# Side-chain substitutions in a minibinder for an ANTAR domain protein

The target is an ANTAR domain-containing protein from Nocardioides, possibly a single domain of it.

Target sequence: MLADRLFEALTDLTEALDRTRTLPDASAVIADFALANLDADHAGVSLHPADGGVIRLAATSPVVHDLDAARAPGEPGPGSHDLEAGSVLTIADTRTDTRWPAWSARAAAAGVLSARLVGLTQLNQGSATLDLLSHEPHTHSTAGFLRARRAAKHAGLGLRLVDRIANLEEGLASRTLIGQAQGMLMERYGLSADHAMSYLRRNSQHANVKVRDLAEAIVADRDALPGDQPSTM

Starting binder sequence: NKKLENFAEYLSDLFQEYAKKMNPLERIELDTLLDAIYDLIEELDEAKESGDDSKENKKKIKKLKKELKKAFKEFMKFIIEAVKKNR

The two are predicted to dock like this:
Amino acid sequence: MLADRLFEALTDLTEALDRTRTLPDASAVIADFALANLDADHAGVSLHPADGGVIRLAATSPVVHDLDAARAPGEPGPGSHDLEAGSVLTIADTRTDTRWPAWSARAAAAGVLSARLVGLTQLNQGSATLDLLSHEPHTHSTAGFLRARRAAKHAGLGLRLVDRIANLEEGLASRTLIGQAQGMLMERYGLSADHAMSYLRRNSQHANVKVRDLAEAIVADRDALPGDQPSTM
Amino acid sequence: NKKLENFAEYLSDLFQEYAKKMNPLERIELDTLLDAIYDLIEELDEAKESGDDSKENKKKIKKLKKELKKAFKEFMKFIIEAVKKNR
């Protein structure tokens, strides 16, 4: 049954997303899923920052990259920095669509005659969309519409979870390095915890580097500091 | 069915326009109401595409159309009330 196939495909998608660690890797899984299970000749995942432009997180084919690369700075295009999760934007025929005439003309010239963009999720860097491109003008399919929306809502939750975990892991790594550097400064120079942290912040500002990067350098240089051989103490 | 897909797209446009004007709890409720409408659209599409000309299937289609109108009215009522509340 078609419903059984979609359920199995979404279960497989969820399992595949669980094995990913980064937005590009998760987006590649989503794009491949879309190509296999949704009506598209090419698929991708894009990120739309509030300040404009497009960031390509994944593409199944060069044409997806080529359309992004051809877009001028500030040029309006399909997709939205505010496209809600599960919302569907359809370009039924790129030869006649008037909403994004520059983008549509380039798409049509590349043989892309229809497109569908579906909201995945809102990320800190902008709204993520699933981009479905076809060499045929859009054919009406209520089932296709609903399938694309359901898939995008599932994929969006997975993408947001991967992003959240990656951000938490980065934050933990940063705090660990800063704490290690702080402890080294406290031990080596007799500084209080607050004074060591103030030292890190002041030097970070003067050197125009992030505190975590300064901390990383201090920690990495541990054995090269004076008295670095414990047996010489 | 072109009419049903056009209606599904219209609902998506409404959700896109009004969800961003709502707080997180209101957005969840709006999405729930929308999903209920889409479930009815799916059932109606399947019944129409089945090729079943029985009296029983025609009665099912009529019932689903009535339920769809009711669900859409609830969806629109929620939007109107949420917009008034948020000014």

All structures and effects on binding described here are computed estimates that no experiment has tested.

## 1. p.Gln16Asn/p.Leu40Val

Gln16, in the binder's first helix, hydrogen-bonds to the target's Ser87 and the backbone of Asp82 and Glu84, and rests against Leu83. Binder Leu40, in the second helix, has no steady target contact. What happens when both are shortened?

Result: The pair is predicted to be helpful and becomes the working design. Asn16 keeps the contacts with the target's Leu83, Glu84 and Ser87 and bonds to His81, while binder Lys20 takes up the bond to the Asp82 backbone. Val40 stays off the interface. A shorter amide may suit this loop, but neither substitution is tested alone.

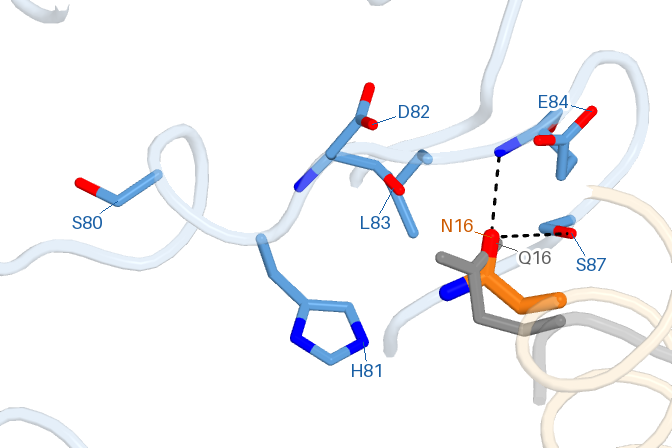
Close-up of p.Gln16Asn near target His81, Asp82, Leu83, Glu84 and Ser87, with the old side chain gray, the new one orange and target residues blue. Throughout, dashed lines are the polar contacts of just the one model drawn; the discussion ignores those that don't recur across predictions.

## 2. p.Phe15Tyr/p.Asp45Ser

Binder Phe15 lies against the target's Glu84, and Asp45, in the second helix, against its Thr142. How does a hydroxyl at each position fare?

Result: The calculation disfavors this candidate, and it is dropped. Both new residues keep the same partners. Binder Glu5 loses its backbone hydrogen bond to the target's Thr142 but gains contacts with Ser141 and Phe145, and binder Lys2 settles against His140. These mixed shifts do not clearly explain the setback.

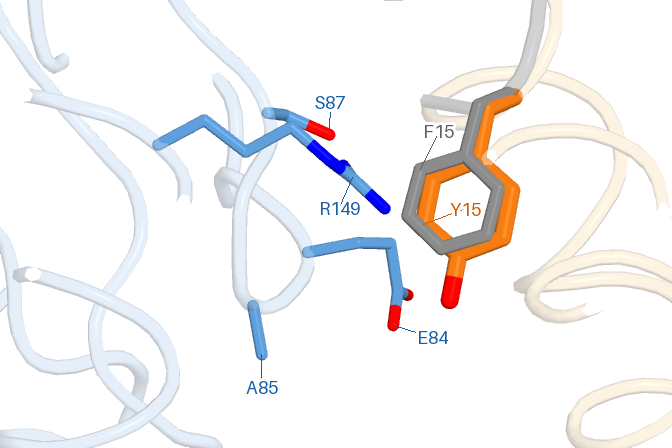
Position 15 with p.Phe15Tyr, beside target Glu84, Ala85, Ser87 and Arg149.

## 3. p.Tyr10Lys/p.Arg27Lys

Tyr10, in the binder's first helix, makes no lasting target contact, while Arg27, in the second, only grazes the target's Glu84. What does lysine do in both places?

Result: This candidate is favored by the calculation, and both lysines join the working design. Lys27 forms a salt bridge with the target's Glu84, while Lys10 finds no steady partner. Binder Lys2 and Glu5 gain contacts with target His140 and Ser141, respectively. The new charge pair is a plausible cause, though Lys10 may also contribute.

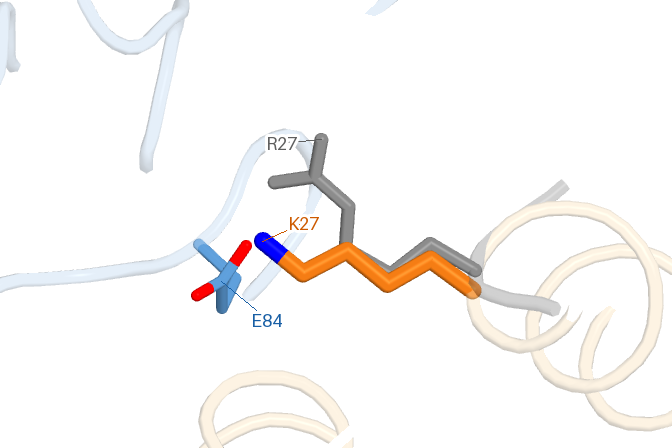
The p.Arg27Lys substitution next to target Glu84.

## 4. p.Leu4Met

Leu4, near the start of the binder's first helix, just brushes the target's Thr142. Does a more flexible hydrophobic side chain matter here?

Result: The substitution is predicted to be harmless but brings no clear gain, so Leu4 stays. Methionine is equally marginal against the target's Thr142. Binder Asn1 and Glu5 lose their backbone hydrogen bonds to that threonine, apparently at little cost.

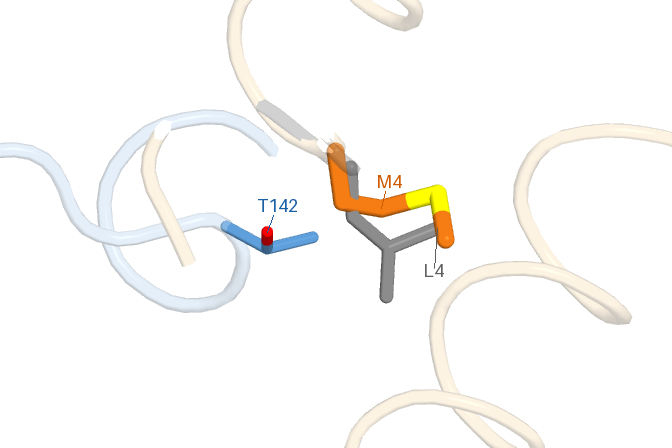
The p.Leu4Met substitution beside target Thr142.

## 5. p.Glu9Gln

Glu9, in the binder's first helix, forms a salt bridge with the target's Arg116 and leans on Phe145. What follows from removing its charge while keeping its shape?

Result: Glutamine is predicted to be helpful and is carried forward. The salt bridge goes, but Gln9 hydrogen-bonds to the target's Thr90 and the backbone of Val88 while staying against Phe145. An amide can donate hydrogen bonds as well as accept them, which probably suits this target strand better than a carboxylate does.

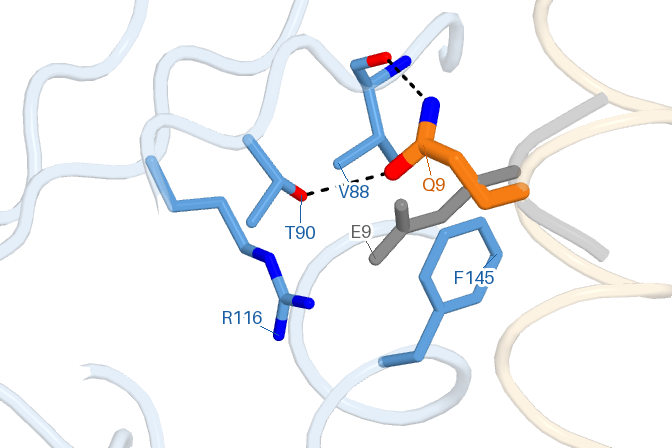
The p.Glu9Gln substitution among target Val88, Thr90, Arg116 and Phe145.

## 6. p.Ser12Pro

Binder Ser12, midway along the first helix, hydrogen-bonds to the backbone of the target's Val88. What is the effect of proline here?

Result: It is predicted to be very harmful and is discarded. The model no longer places the binder with confidence, so there are no new contacts to interpret. Losing a small hydroxyl that bonds to the target strand is a likely cause, and proline may also distort the helix.

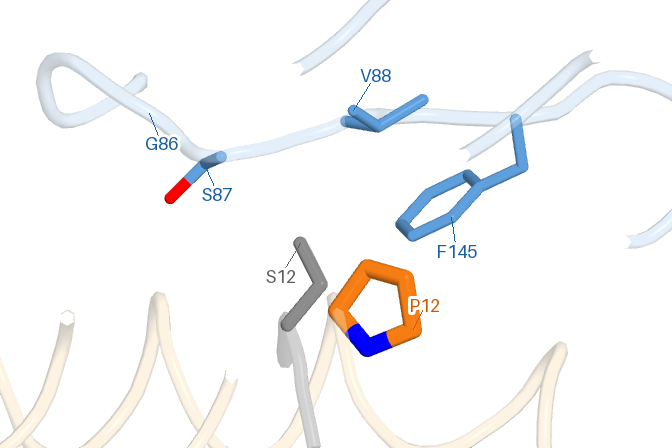
Position 12 with p.Ser12Pro, near target Gly86, Ser87, Val88 and Phe145.

## 7. p.Lys2Met/p.Asp13Tyr

In the binder's first helix, Lys2 rests on the target's His140, and Asp13 scarcely reaches Val88. How do two uncharged replacements compare?

Result: The calculation neither favors nor disfavors them, and the working design stands. Met2 stays on the target's His140. Tyr13 lies against target Leu89 and hydrogen-bonds to Arg99 and the Thr90 backbone, while binder Asn16 gains a bond to the target's Asp82 backbone. The added contacts bring no net predicted benefit, for reasons they do not reveal.

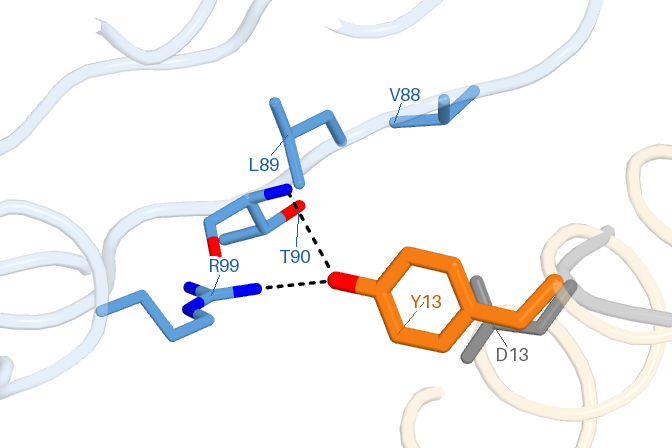
The p.Asp13Tyr substitution with target Val88, Leu89, Thr90 and Arg99.

## 8. p.Leu4Met

Binder Leu4 still makes only glancing contact with the target's Thr142. How does methionine behave now that the working design contains Gln9?

Result: Once again it is predicted to be harmless, with no real advantage, and is not kept. Met4 now sits more fully against the target's Thr142, which suggests that a little extra packing at this edge counts for little.

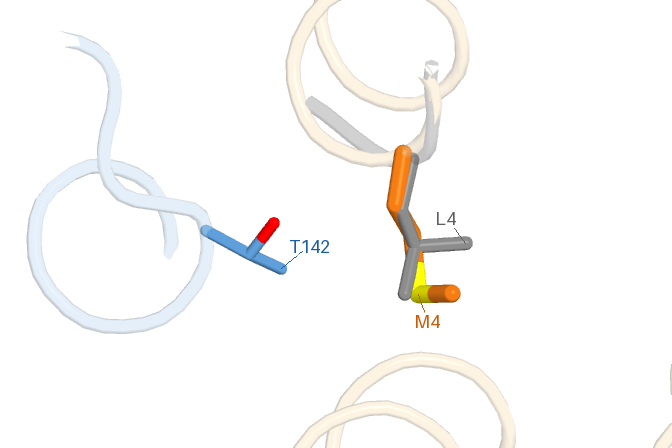
The p.Leu4Met substitution and target Thr142, in the design containing Gln9.

## 9. p.Asn16Gln/p.Val83Leu

Binder Asn16 touches the target's Leu83 and hydrogen-bonds to Ser87 and the Glu84 backbone. The binder's own Val83, in its third helix, has no steady target contact. What if both grow longer?

Result: The predicted effect is neutral, so neither is adopted. Gln16 keeps those contacts and also reaches the target's His81 and Asp82 backbone, while binder Lys20 loses contacts with Asp82 and Glu84. The binder's new Leu83 remains off the interface. Gains and losses may cancel, and either amide appears workable at position 16.

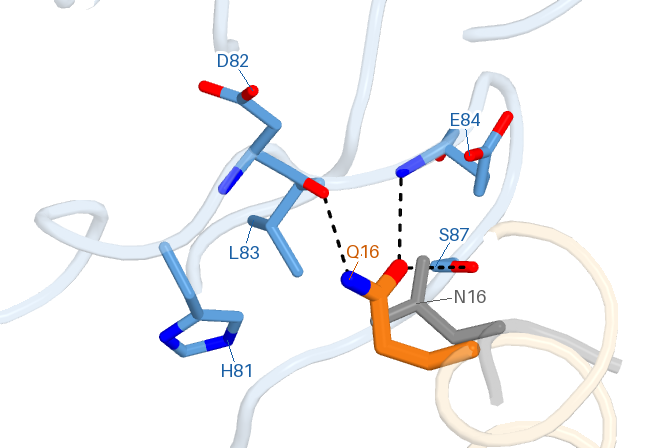
The p.Asn16Gln substitution against target His81, Asp82, Leu83, Glu84 and Ser87.

## 10. p.Lys2Asp/p.Asp35Tyr

Binder Lys2 lies on the target's His140. Asp35, in the second helix, forms salt bridges with Arg149 and Lys153 on a target helix. What comes of an acid at position 2 and an aromatic ring at 35?

Result: The combination is predicted to be harmful and is set aside. Asp2 still touches the target's His140, but Tyr35 merely rests on Lys153, with the salt bridges gone. Binder Leu34 loses contact with target Arg149, although Asn16 gains a bond to the Asp82 backbone. Removing an acid from this positive patch is the likelier cause, but the pairing leaves that unproven.

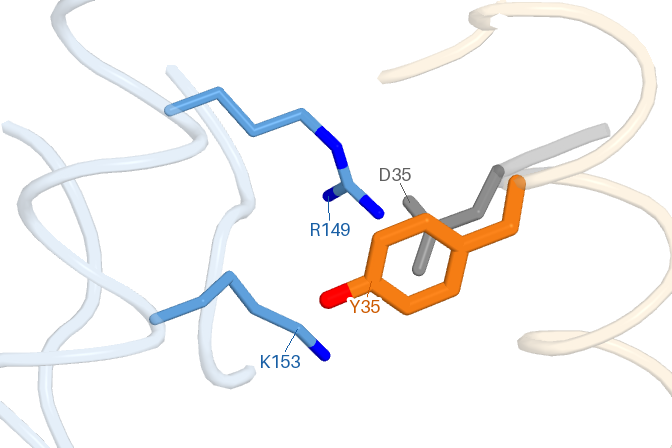
The p.Asp35Tyr substitution facing target Arg149 and Lys153.

## 11. p.Ser12Ile/p.Asp45Leu

Binder Ser12 bonds to the backbone of the target's Val88, and binder Asp45 sits against Thr142. How are branched hydrophobic residues received at these sites?

Result: The calculation strongly disfavors them, yielding no reliable binding arrangement, and both are dropped. Like proline, isoleucine lacks serine's hydroxyl and adds bulk, so position 12 may need a small hydrogen-bonding residue. Leu45 could share responsibility.

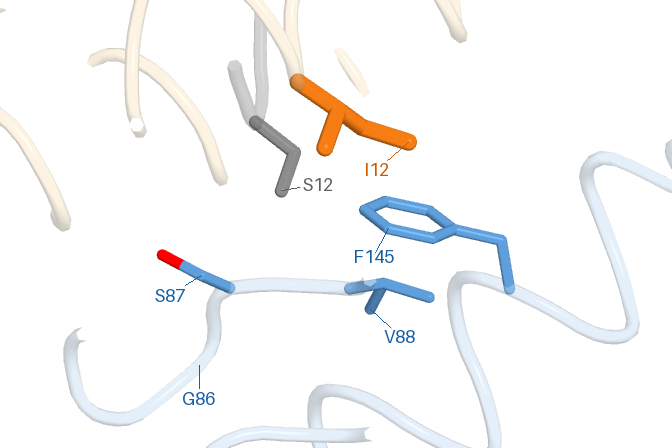
Position 12 with p.Ser12Ile, beside target Gly86, Ser87, Val88 and Phe145.

## 12. p.Lys2Glu

Binder Lys2 leans against His140 in a target loop. What does reversing its charge do, with nothing else altered?

Result: The reversal is predicted to be harmless without improving anything, and Lys2 remains. Glu2 touches the target's His140, as every residue tried here does. The contact seems indifferent to charge, which points further toward Tyr35 as the problem in candidate 10.

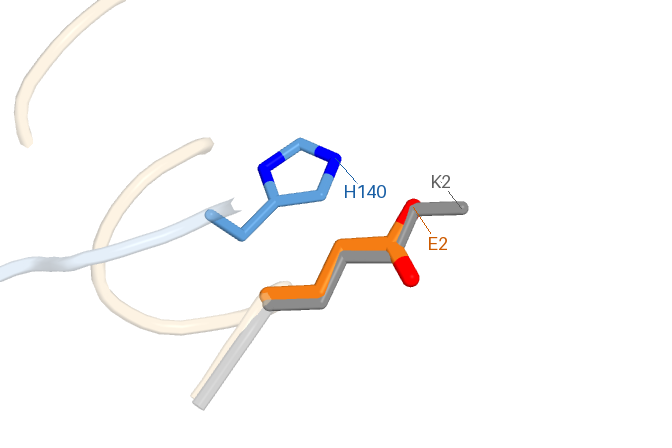
The p.Lys2Glu substitution alongside target His140.

## 13. p.Leu4Lys/p.Asn6Asp

Early in the binder's first helix, Leu4 skims the target's Thr142 and Asn6 skims His140. What happens when both become charged?

Result: This candidate is disfavored by the calculation and is not retained. Lys4 remains barely in reach of the target's Thr142, and Asp6 has no steady partner. Binder Asn1 and Asp45 lose contacts with target Thr142, and Lys20 no longer rests on Glu84. The charges may disturb how the binder's helices sit, but their separate effects are unknown.

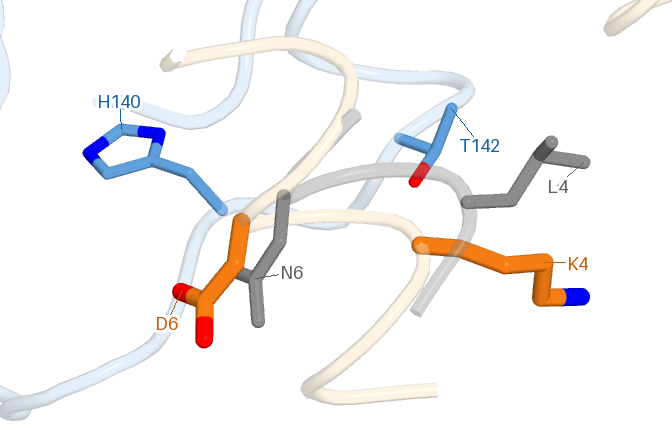
The p.Leu4Lys/p.Asn6Asp pair near target His140 and Thr142.

## 14. p.Asp31Ser

Asp31, one helical turn from Asp35 on the binder, also forms salt bridges with the target's Arg149 and Lys153. How does a small neutral residue compare?

Result: Serine is predicted to be harmless, though no better, and the working design keeps Asp31. Ser31 hardly reaches the target's Lys153, the salt bridges at this position vanish, and binder Leu34 loses contact with Arg149. Binder Asp35 may be enough to satisfy the positive patch.

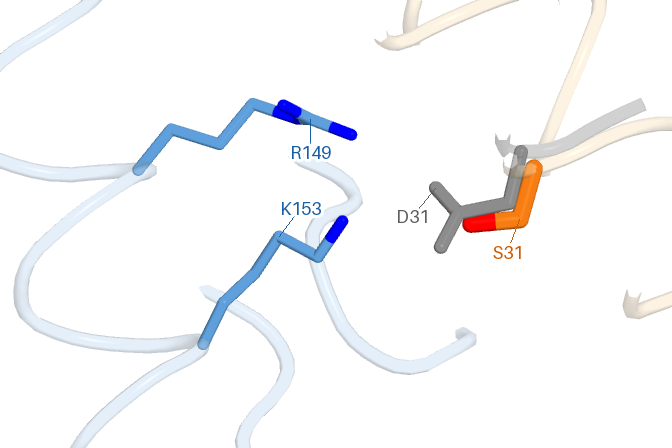
The p.Asp31Ser substitution opposite target Arg149 and Lys153.

## 15. p.Asn16Ile

Binder Asn16 lies against the target's Leu83 and Ser87, hydrogen-bonding to Ser87 and the Glu84 backbone. What does a nonpolar residue of similar size do here?

Result: Isoleucine is predicted to be severely harmful and is rejected, with no trustworthy placement of the binder. Asparagine and glutamine both offer hydrogen bonds to this loop and strand. Isoleucine's side chain cannot, and probably leaves polar target groups covered without partners.

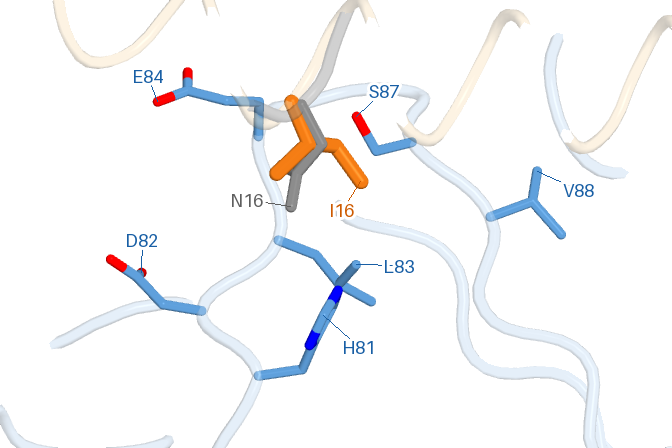
The p.Asn16Ile variant laid onto the earlier design's pose, with target His81, Asp82, Leu83, Glu84, Ser87 and Val88.

## The resulting design

The best design overall is candidate 5, which carries p.Glu9Gln/p.Tyr10Lys/p.Gln16Asn/p.Arg27Lys/p.Leu40Val. The calculation strongly favors it over the starting binder and models its interface with confidence.

Final binder sequence: NKKLENFAQKLSDLFNEYAKKMNPLEKIELDTLLDAIYDVIEELDEAKESGDDSKENKKKIKKLKKELKKAFKEFMKFIIEAVKKNR

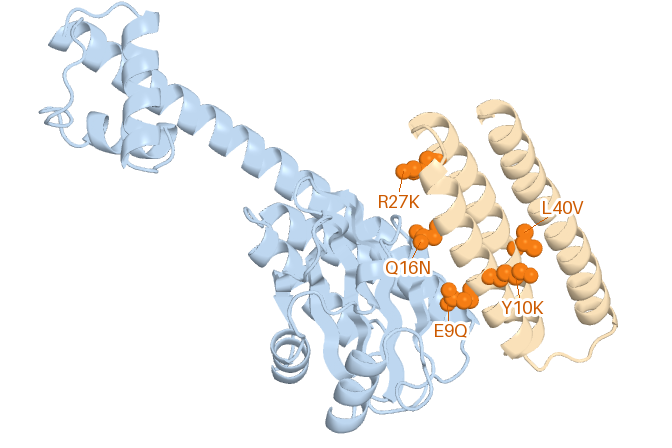
The whole final complex, with the target pale blue, the binder pale orange and side chains that differ from the start as orange spheres.

## What does this target want from a binder?

The predictions favor neutral hydrogen-bonding side chains along the binder's first helix, facing the target from Glu84 to Thr90: glutamine at 9, serine at 12, and asparagine or glutamine at 16. Lysine at binder position 27, paired with target Glu84, is part of a favored candidate. Opposite the target's Arg149 and Lys153, the predictions favor keeping an acid at binder position 35, while the one at 31 appears dispensable.

The modeled interface also rests on binder Glu5, which bonds to target Arg116, His138 and His140; Tyr38, against target Phe145, Leu146 and Arg149; and Glu42, paired with target Arg150. None is varied, so their need for these side chains is inferred from structure alone.

The clearest things to avoid are proline at binder position 12 and isoleucine at 16, followed by isoleucine at 12 combined with leucine at 45. Tyr15 with Ser45, Asp2 with Tyr35, and Lys4 with Asp6 are also disfavored as pairs. Position 2 appears tolerant, and extra contacts at positions 4 and 13 bring no predicted gain.